# Fitting a minibinder to a bacterial thioredoxin family protein

The site on this bacterial thioredoxin family protein poses a problem of mixed chemistry. Nonpolar side chains and glycines lie beside lysines, an arginine and an aspartate. A binder must cover the greasy surface while leaving the charged groups either solvated or suitably paired.

Target sequence: MSDVLWQPDYEAAVKEASTSNRPILLELYMDGCGHCARLHKETLVDEKVVAAVNAGFVPVRHEGRGRMDLVKKFDVKGAPTTLILSPQGQEKHRFVGFHDPGEYLRELGKIS

Starting binder, 76 residues: PHFFLLRLMRRPRFKDPRARRVVERAERAIEEGGEYDLEEIIDELYELLFMGHFDPEQRRYLEELLRELKEIEAQQ

Here is the predicted structure of the unmutated complex.
């Protein structure tokens, strides 16, 4: 297992989540953001994180300036922001900034 | 009305020229109440908050500008 299986876009993630009844993991990031780069290079390549995300969530990410509609919809005011949404798109949890693999897994574990 | 809290806030200094321009546009749109491209200004405020490293006073001011503009937009 080498990579998170990112959906092509938010609309595809919504359709997949509705079908599989799994929560959406939506990351809004910014190119040129140091915390975003660290998250991508260090955490989202960790084998345990990849396994947890792929098994439990429908993952999607967008560069926020290309999807300001989503940035506004979810009132996102910092990058990176990771949102956990119900299969119906209702926000359940969020966390902002860099998280190492252990911290990231703990944040995912807050979903009930 | 829509801009009550903003009038009570002290305007912080923004050194970044882009931030200054966006803040000035937002302030004019709120004060004048005319037809402005509110969606564009709101997008720029979200982008500043999303990208920028601002101190807490600056962030509060940007967030209040955003709140005021969103209220104006909702009434149109």
């Amino acid at each position: 297992m080498s990579d998170v299986l990112w959906q092509p876009d938010y609309e595809a993630a919504v359709k997949e989540a509705s079908t599989s009844n799994r929560p959406i993991l939506l990351e809004l990031y910014m190119d040129g953001c140091g915390h975003c780069a660290r998250l991508h290079k260090e955490t989202l390549v960790d084998e345990k994180v990849v396994a947890a995300v792929n098994a439990g969530f429908v993952p999607v990410r967008h560069e926020g300036r290309g999807r300001m509609d989503l940035v506004k919809k979810f009132d996102v005011k910092g990058a990176p922001t990771t949102l956990i949404l119900s299969p119906q798109g209702q926000e359940k949890h969020r966390f902002v900034g860099f998280h190492d693999p252990g911290e990231y897994l703990r944040e995912l574990g807050k979903i009930s | 009305p829509h801009f009550f809290l903003l009038r009570l806030m002290r305007r912080p200094r923004f050194k970044d020229p882009r931030a200054r321009r966006v803040v000035e546009r937002a302030e004019r749109a709120i004060e004048e109440g005319g037809e402005y491209d509110l969606e564009e200004i709101i997008d720029e405020l979200y982008e500043l908050l999303f990208m920028g490293h601002f101190d807490p006073e600056q962030r509060r001011y940007l967030e209040e500008l955003l709140r005021e503009l969103k209220e104006i937009e909702a009434q149109q």

All structures and binding effects here are computed predictions, and none has been measured.

The binder presents mainly helix 2. Its F50 lies against target L28 and Y29 on a strand, G64 on a helix, and V76, G78 and A79 in a loop. Binder Y46 meets target V71, K72 and D75, while binder E39 and D43 form salt bridges with target K72. Each step makes replacements in the parent, the best binder so far, and is judged against it.

## Step 1: Y46->F/E63->Y

Together, Y46->F/E63->Y are predicted to diminish binding. In the parent, Y46 on helix 2 hydrogen-bonds to target D75, and E63 on helix 3 touches target K77. Phenylalanine lacks the hydroxyl, and tyrosine at 63 removes a negative charge beside a lysine. Either could matter, but the variant cannot be placed reliably on the target, so its contacts are unknown. The parent stays.

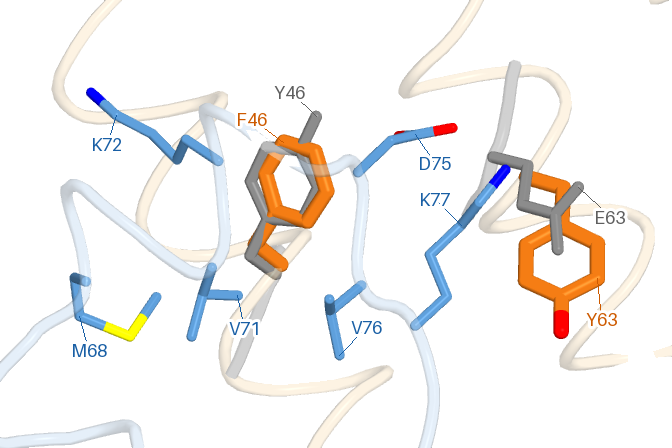
Y46->F/E63->Y near target V71, K72, D75 and K77, with old side chains gray, new ones orange and target residues blue. Throughout, dashed lines are the polar contacts of just the one model drawn; the discussion ignores those that don't recur across predictions.

## Step 2: R67->A

R67->A leaves predicted binding essentially unchanged. Neither side chain at this helix 3 position engages the target consistently. Elsewhere, binder E47 gains contact with target M68 and binder Y46 loses touch with target V71, to no evident net effect. The replacement is not kept.

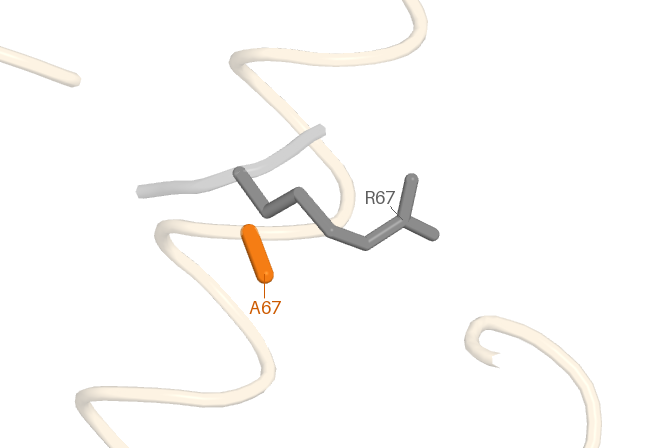
R67->A, with no target residue near enough to draw.

## Step 3: E35->R/M51->E

The pair E35->R/M51->E is predicted to stabilize the complex. Loop position 35 has no lasting target contact before or after. On helix 2, glutamate at 51 rests against target M30, as methionine did. Its carboxylate may suit the nearby target R65, although no salt bridge is seen and neither replacement is tested alone. Both enter the parent.

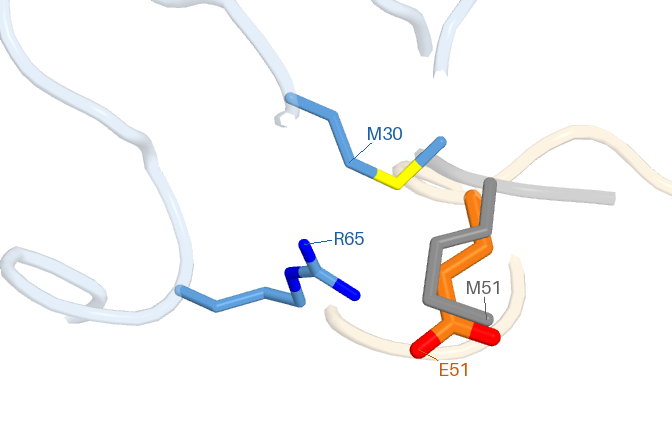
M51->E beside target M30 and R65.

## Step 4: I42->M/F50->W

I42->M/F50->W is predicted to destabilize the complex. On helix 2, methionine at 42 gives up the isoleucine's glancing contact with target K72. Tryptophan keeps the neighbors of F50 and also reaches target M30, but binder Y46 loses contact with target V71 and K77. The larger ring may shift the helix at the tyrosine's expense, though position 42 could contribute too. Both are discarded.

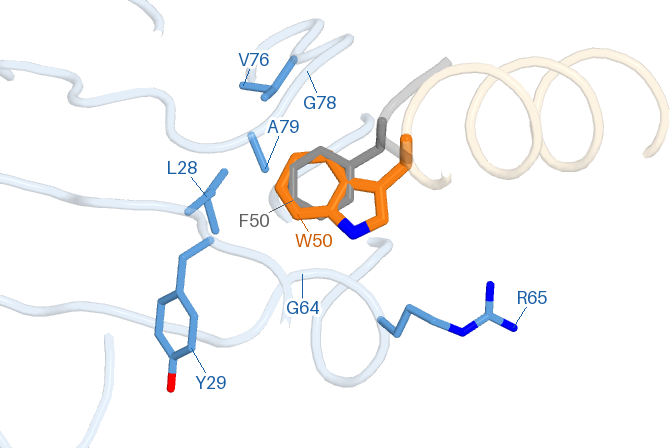
F50->W among target L28, Y29, G64, R65, V76, G78 and A79.

## Step 5: D43->T

On its own, D43->T is predicted to boost binding. Aspartate at this helix 2 position forms a salt bridge with target K72, whereas threonine hydrogen-bonds to that lysine and nestles against it. Threonine offers both a hydroxyl and a methyl group, and probably costs less to strip of water than a carboxylate. A salt bridge is therefore not automatically the best way to meet a charge. T43 is carried forward.

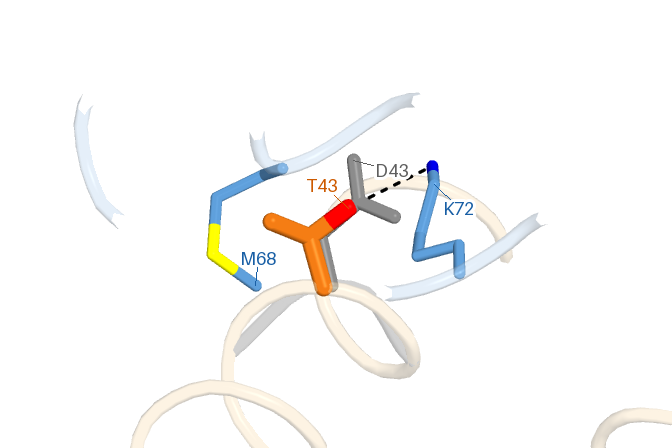
D43->T beside target M68 and K72.

## Step 6: K15->E/E47->Q/F54->H

The combination K15->E/E47->Q/F54->H is predicted to stabilize the complex. Loop positions 15 and 54 stay out of regular contact with the target. On helix 2, E47 touches target M68, and glutamine extends that contact to target R65. A neutral amide may sit comfortably between methionine and arginine, but the gain belongs to the set. All three join the parent.

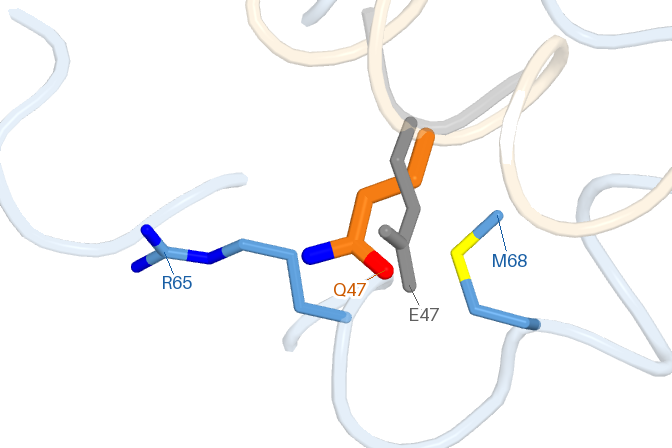
E47->Q beside target R65 and M68.

## Step 7: L8->N/D16->S/Q47->E/E73->Q

With L8->N/D16->S/Q47->E/E73->Q, predicted binding stays about level. Loop positions 8 and 16 and helix 3 position 73 remain outside the interface. Restoring glutamate at 47 preserves contact with target M68 but drops target R65. Unless the other replacements compensate, this argues against glutamine alone explaining step 6. The parent is retained.

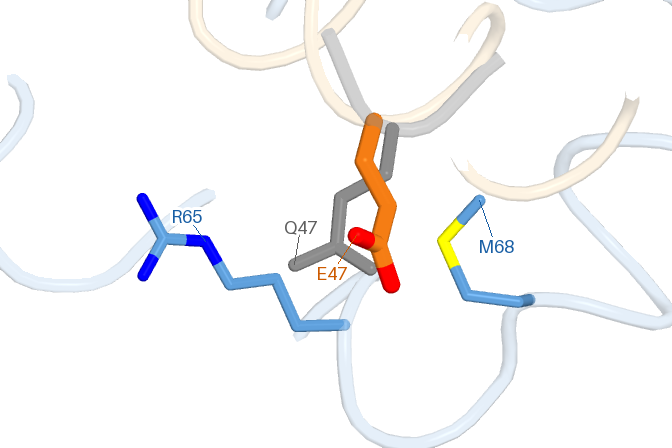
Q47->E beside target R65 and M68.

## Step 8: Y46->M

The single replacement Y46->M is predicted to diminish binding sharply. Methionine on helix 2 still reaches target V71, K72 and D75, but loses the hydrogen bond to D75 and the contact with target K77. Flexible nonpolar bulk apparently cannot stand in for a rigid ring bearing a hydroxyl. Step 1, which also removes that hydroxyl, fits this reading. Y46 stays.

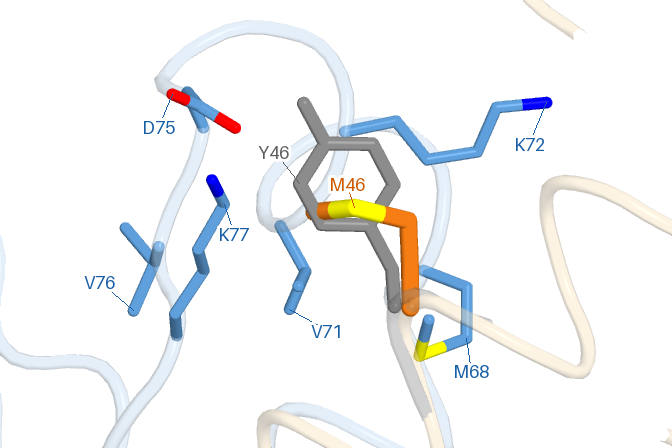
Y46->M near target M68, V71, K72, D75, V76 and K77.

## Step 9: L8->H

L8->H makes little difference to the predicted stability of the complex. Neither residue at this loop position holds on to the target. Binder Q47 loses its contact with target R65, again suggesting that this contact contributes little. Leucine is kept.

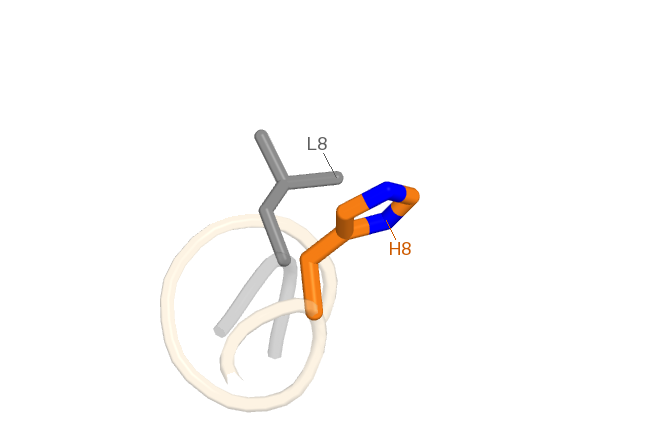
L8->H, with no target residue within drawing range.

## Step 10: T43->E/Q47->E/E51->M/K70->E

T43->E/Q47->E/E51->M/K70->E is predicted to destabilize the complex severely. In the parent, helix 2 places T43 against target M68, Q47 against target R65 and M68, and E51 against target M30 and R65. K70 on helix 3 forms a salt bridge with target D75.

No dependable bound arrangement emerges for the variant. Glutamate at 70 could repel D75, and glutamate at 43 restores the charge removed in step 5, but these remain untested explanations. The set is dropped.

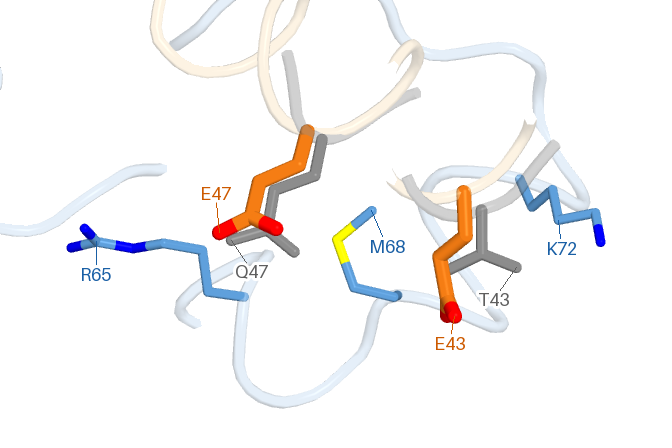
T43->E/Q47->E near target R65, M68 and K72.

## Step 11: I42->G/R59->M/E73->K

The set I42->G/R59->M/E73->K is predicted to diminish binding. R59 on helix 3 hydrogen-bonds to the backbone of target K77, a residue that methionine merely brushes. Glycine at 42 loses the light contact with target K72 and may loosen helix 2, while position 73 stays uninvolved. Either the lost bond or a floppier helix could be responsible. None is kept.

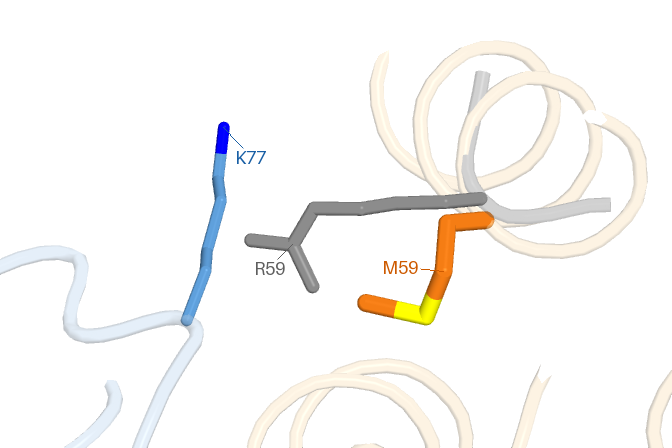
R59->M beside target K77.

## Step 12: E39->Q/I42->V/K70->R/E73->R

E39->Q/I42->V/K70->R/E73->R is predicted to destabilize the complex greatly. Positions 39 and 42 graze target K72 both before and after, and 73 makes no persistent contact. Arginine at 70 retains the salt bridge with target D75 but brings its positive charge close to target K77. Two acidic residues also disappear, so repulsion from the lysine-rich site is a plausible inference. The parent stands.

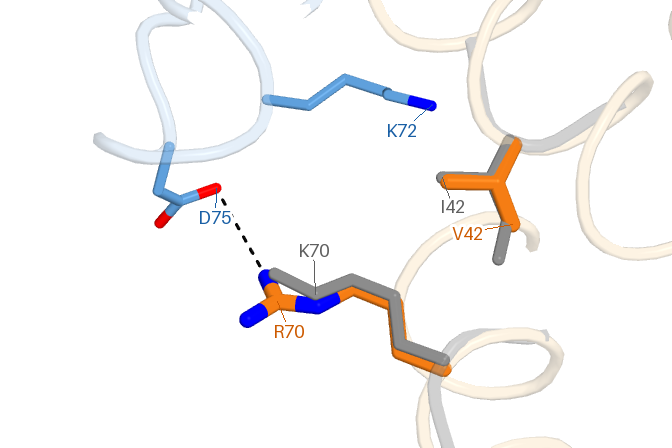
K70->R/I42->V near target K72 and D75.

## Step 13: E64->A

Predicted binding is about the same after E64->A. This helix 3 position has no regular target partner with either side chain, so removing an acid is not costly everywhere. The parent keeps its glutamate.

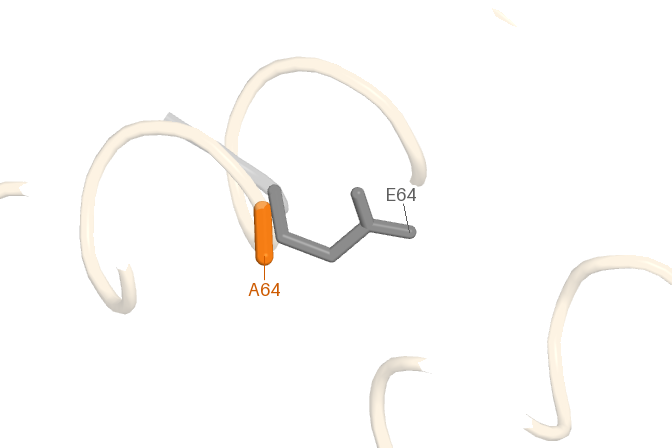
E64->A, with no target residue close enough to show.

## Step 14: I42->L/F50->A

I42->L/F50->A is predicted to diminish binding drastically. The parent's F50 nestles among target L28, Y29, G64, R65, V71, V76, G78 and A79. Alanine maintains none of these contacts, leucine at 42 loses the faint touch on target K72, and the binder sits differently. Removing the ring is the likelier cause, since a methyl group cannot fill its space, although the replacements are not separated. Both are rejected.

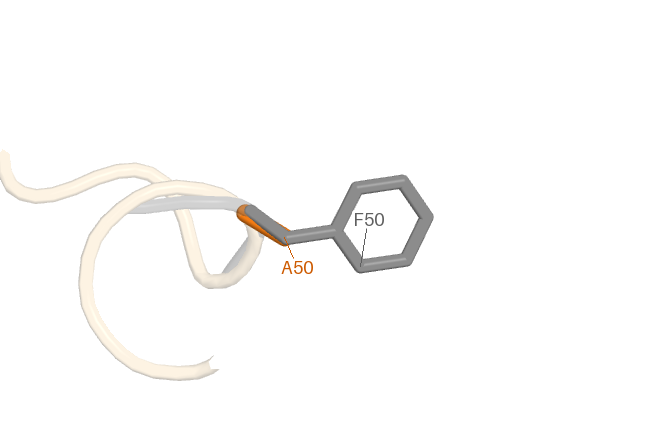
F50->A, with the parent superimposed on the new pose and no target residue near enough to draw.

## Step 15: R20->A/G33->P/H53->G/E73->H

Taken together, R20->A/G33->P/H53->G/E73->H are predicted to boost binding. Position 20 lies on helix 1, 33 and 53 in loops, and 73 on helix 3. None engages the target consistently before or after, so contacts do not explain the gain. Effects on the binder's own shape are possible, since proline restricts a loop and glycine permits tight turns. All four enter the parent.

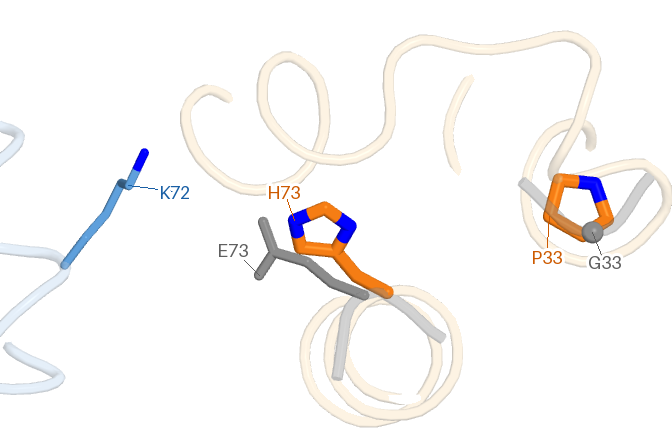
E73->H/G33->P, with target K72 drawn.

## Step 16: H2->F

H2->F has no appreciable effect on predicted binding. This loop position near the binder's N terminus finds no lasting partner on the target with either ring. The replacement is set aside.

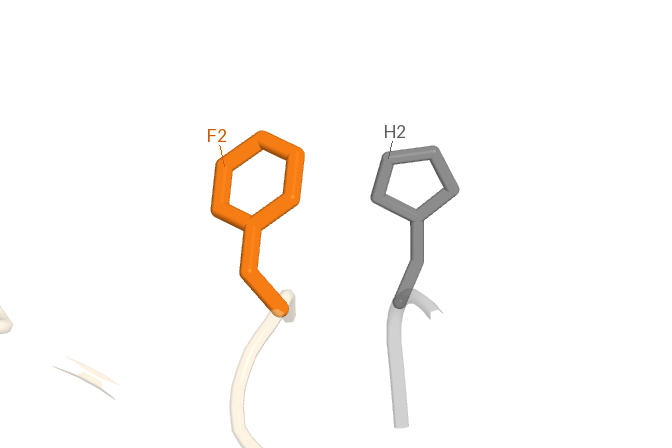
H2->F, with the parent overlaid on the new pose and no target residue within drawing range.

## Step 17: E39->R/Q47->H/F50->W

The trio E39->R/Q47->H/F50->W is predicted to destabilize the complex markedly. On the parent's helix 2, E39 forms a salt bridge with target K72, Q47 touches target R65 and M68, and F50 covers the nonpolar patch. The variant's placement is too uncertain to assign contacts. Arginine could repel K72, and tryptophan may crowd the patch, as suspected in step 4. The parent is retained.

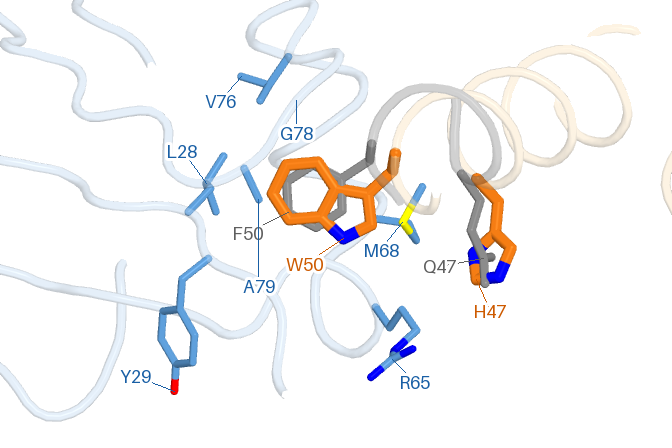
F50->W/Q47->H near target L28, Y29, R65, M68, V76, G78 and A79.

## The resulting design

The best design comes from step 15 and includes the replacements from steps 3, 5 and 6. Its interface is modelled with confidence, and it is predicted to bind far better than the starting binder.

Final binder: PHFFLLRLMRRPRFEDPRAARVVERAERAIEEPGRYDLEEIITELYQLLFEGGHDPEQRRYLEELLRELKEIHAQQ

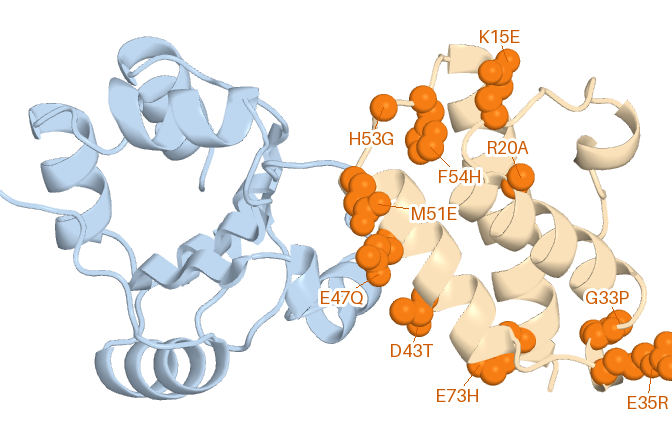
The whole final complex, with the target pale blue, the binder pale orange and side chains that differ from the start as orange spheres.

## What this target wants

The predictions favor an interface built on two aromatic residues of binder helix 2. Phenylalanine at 50 covers the patch around target L28, Y29 and V76, and tyrosine at 46 lies along target V71, K72 and K77 while hydrogen-bonding to D75. At 43 they favor threonine over aspartate against target K72. The evidence is most direct at 43 and 46, where single replacements isolate the effect.

Around this core, the favored binder pairs E39 with target K72, K70 with target D75, and R59 with the backbone of target K77. Its L49 also rests against K77, and its E51 against target M30 and R65. Support for these choices comes from combined replacements or contacts alone, while position 47 appears to accept glutamine or glutamate.

The predictions argue against losing the tyrosine at 46 and, less directly, against alanine or tryptophan at 50, an acid at 70, and added positive charge close to target K72 or K77.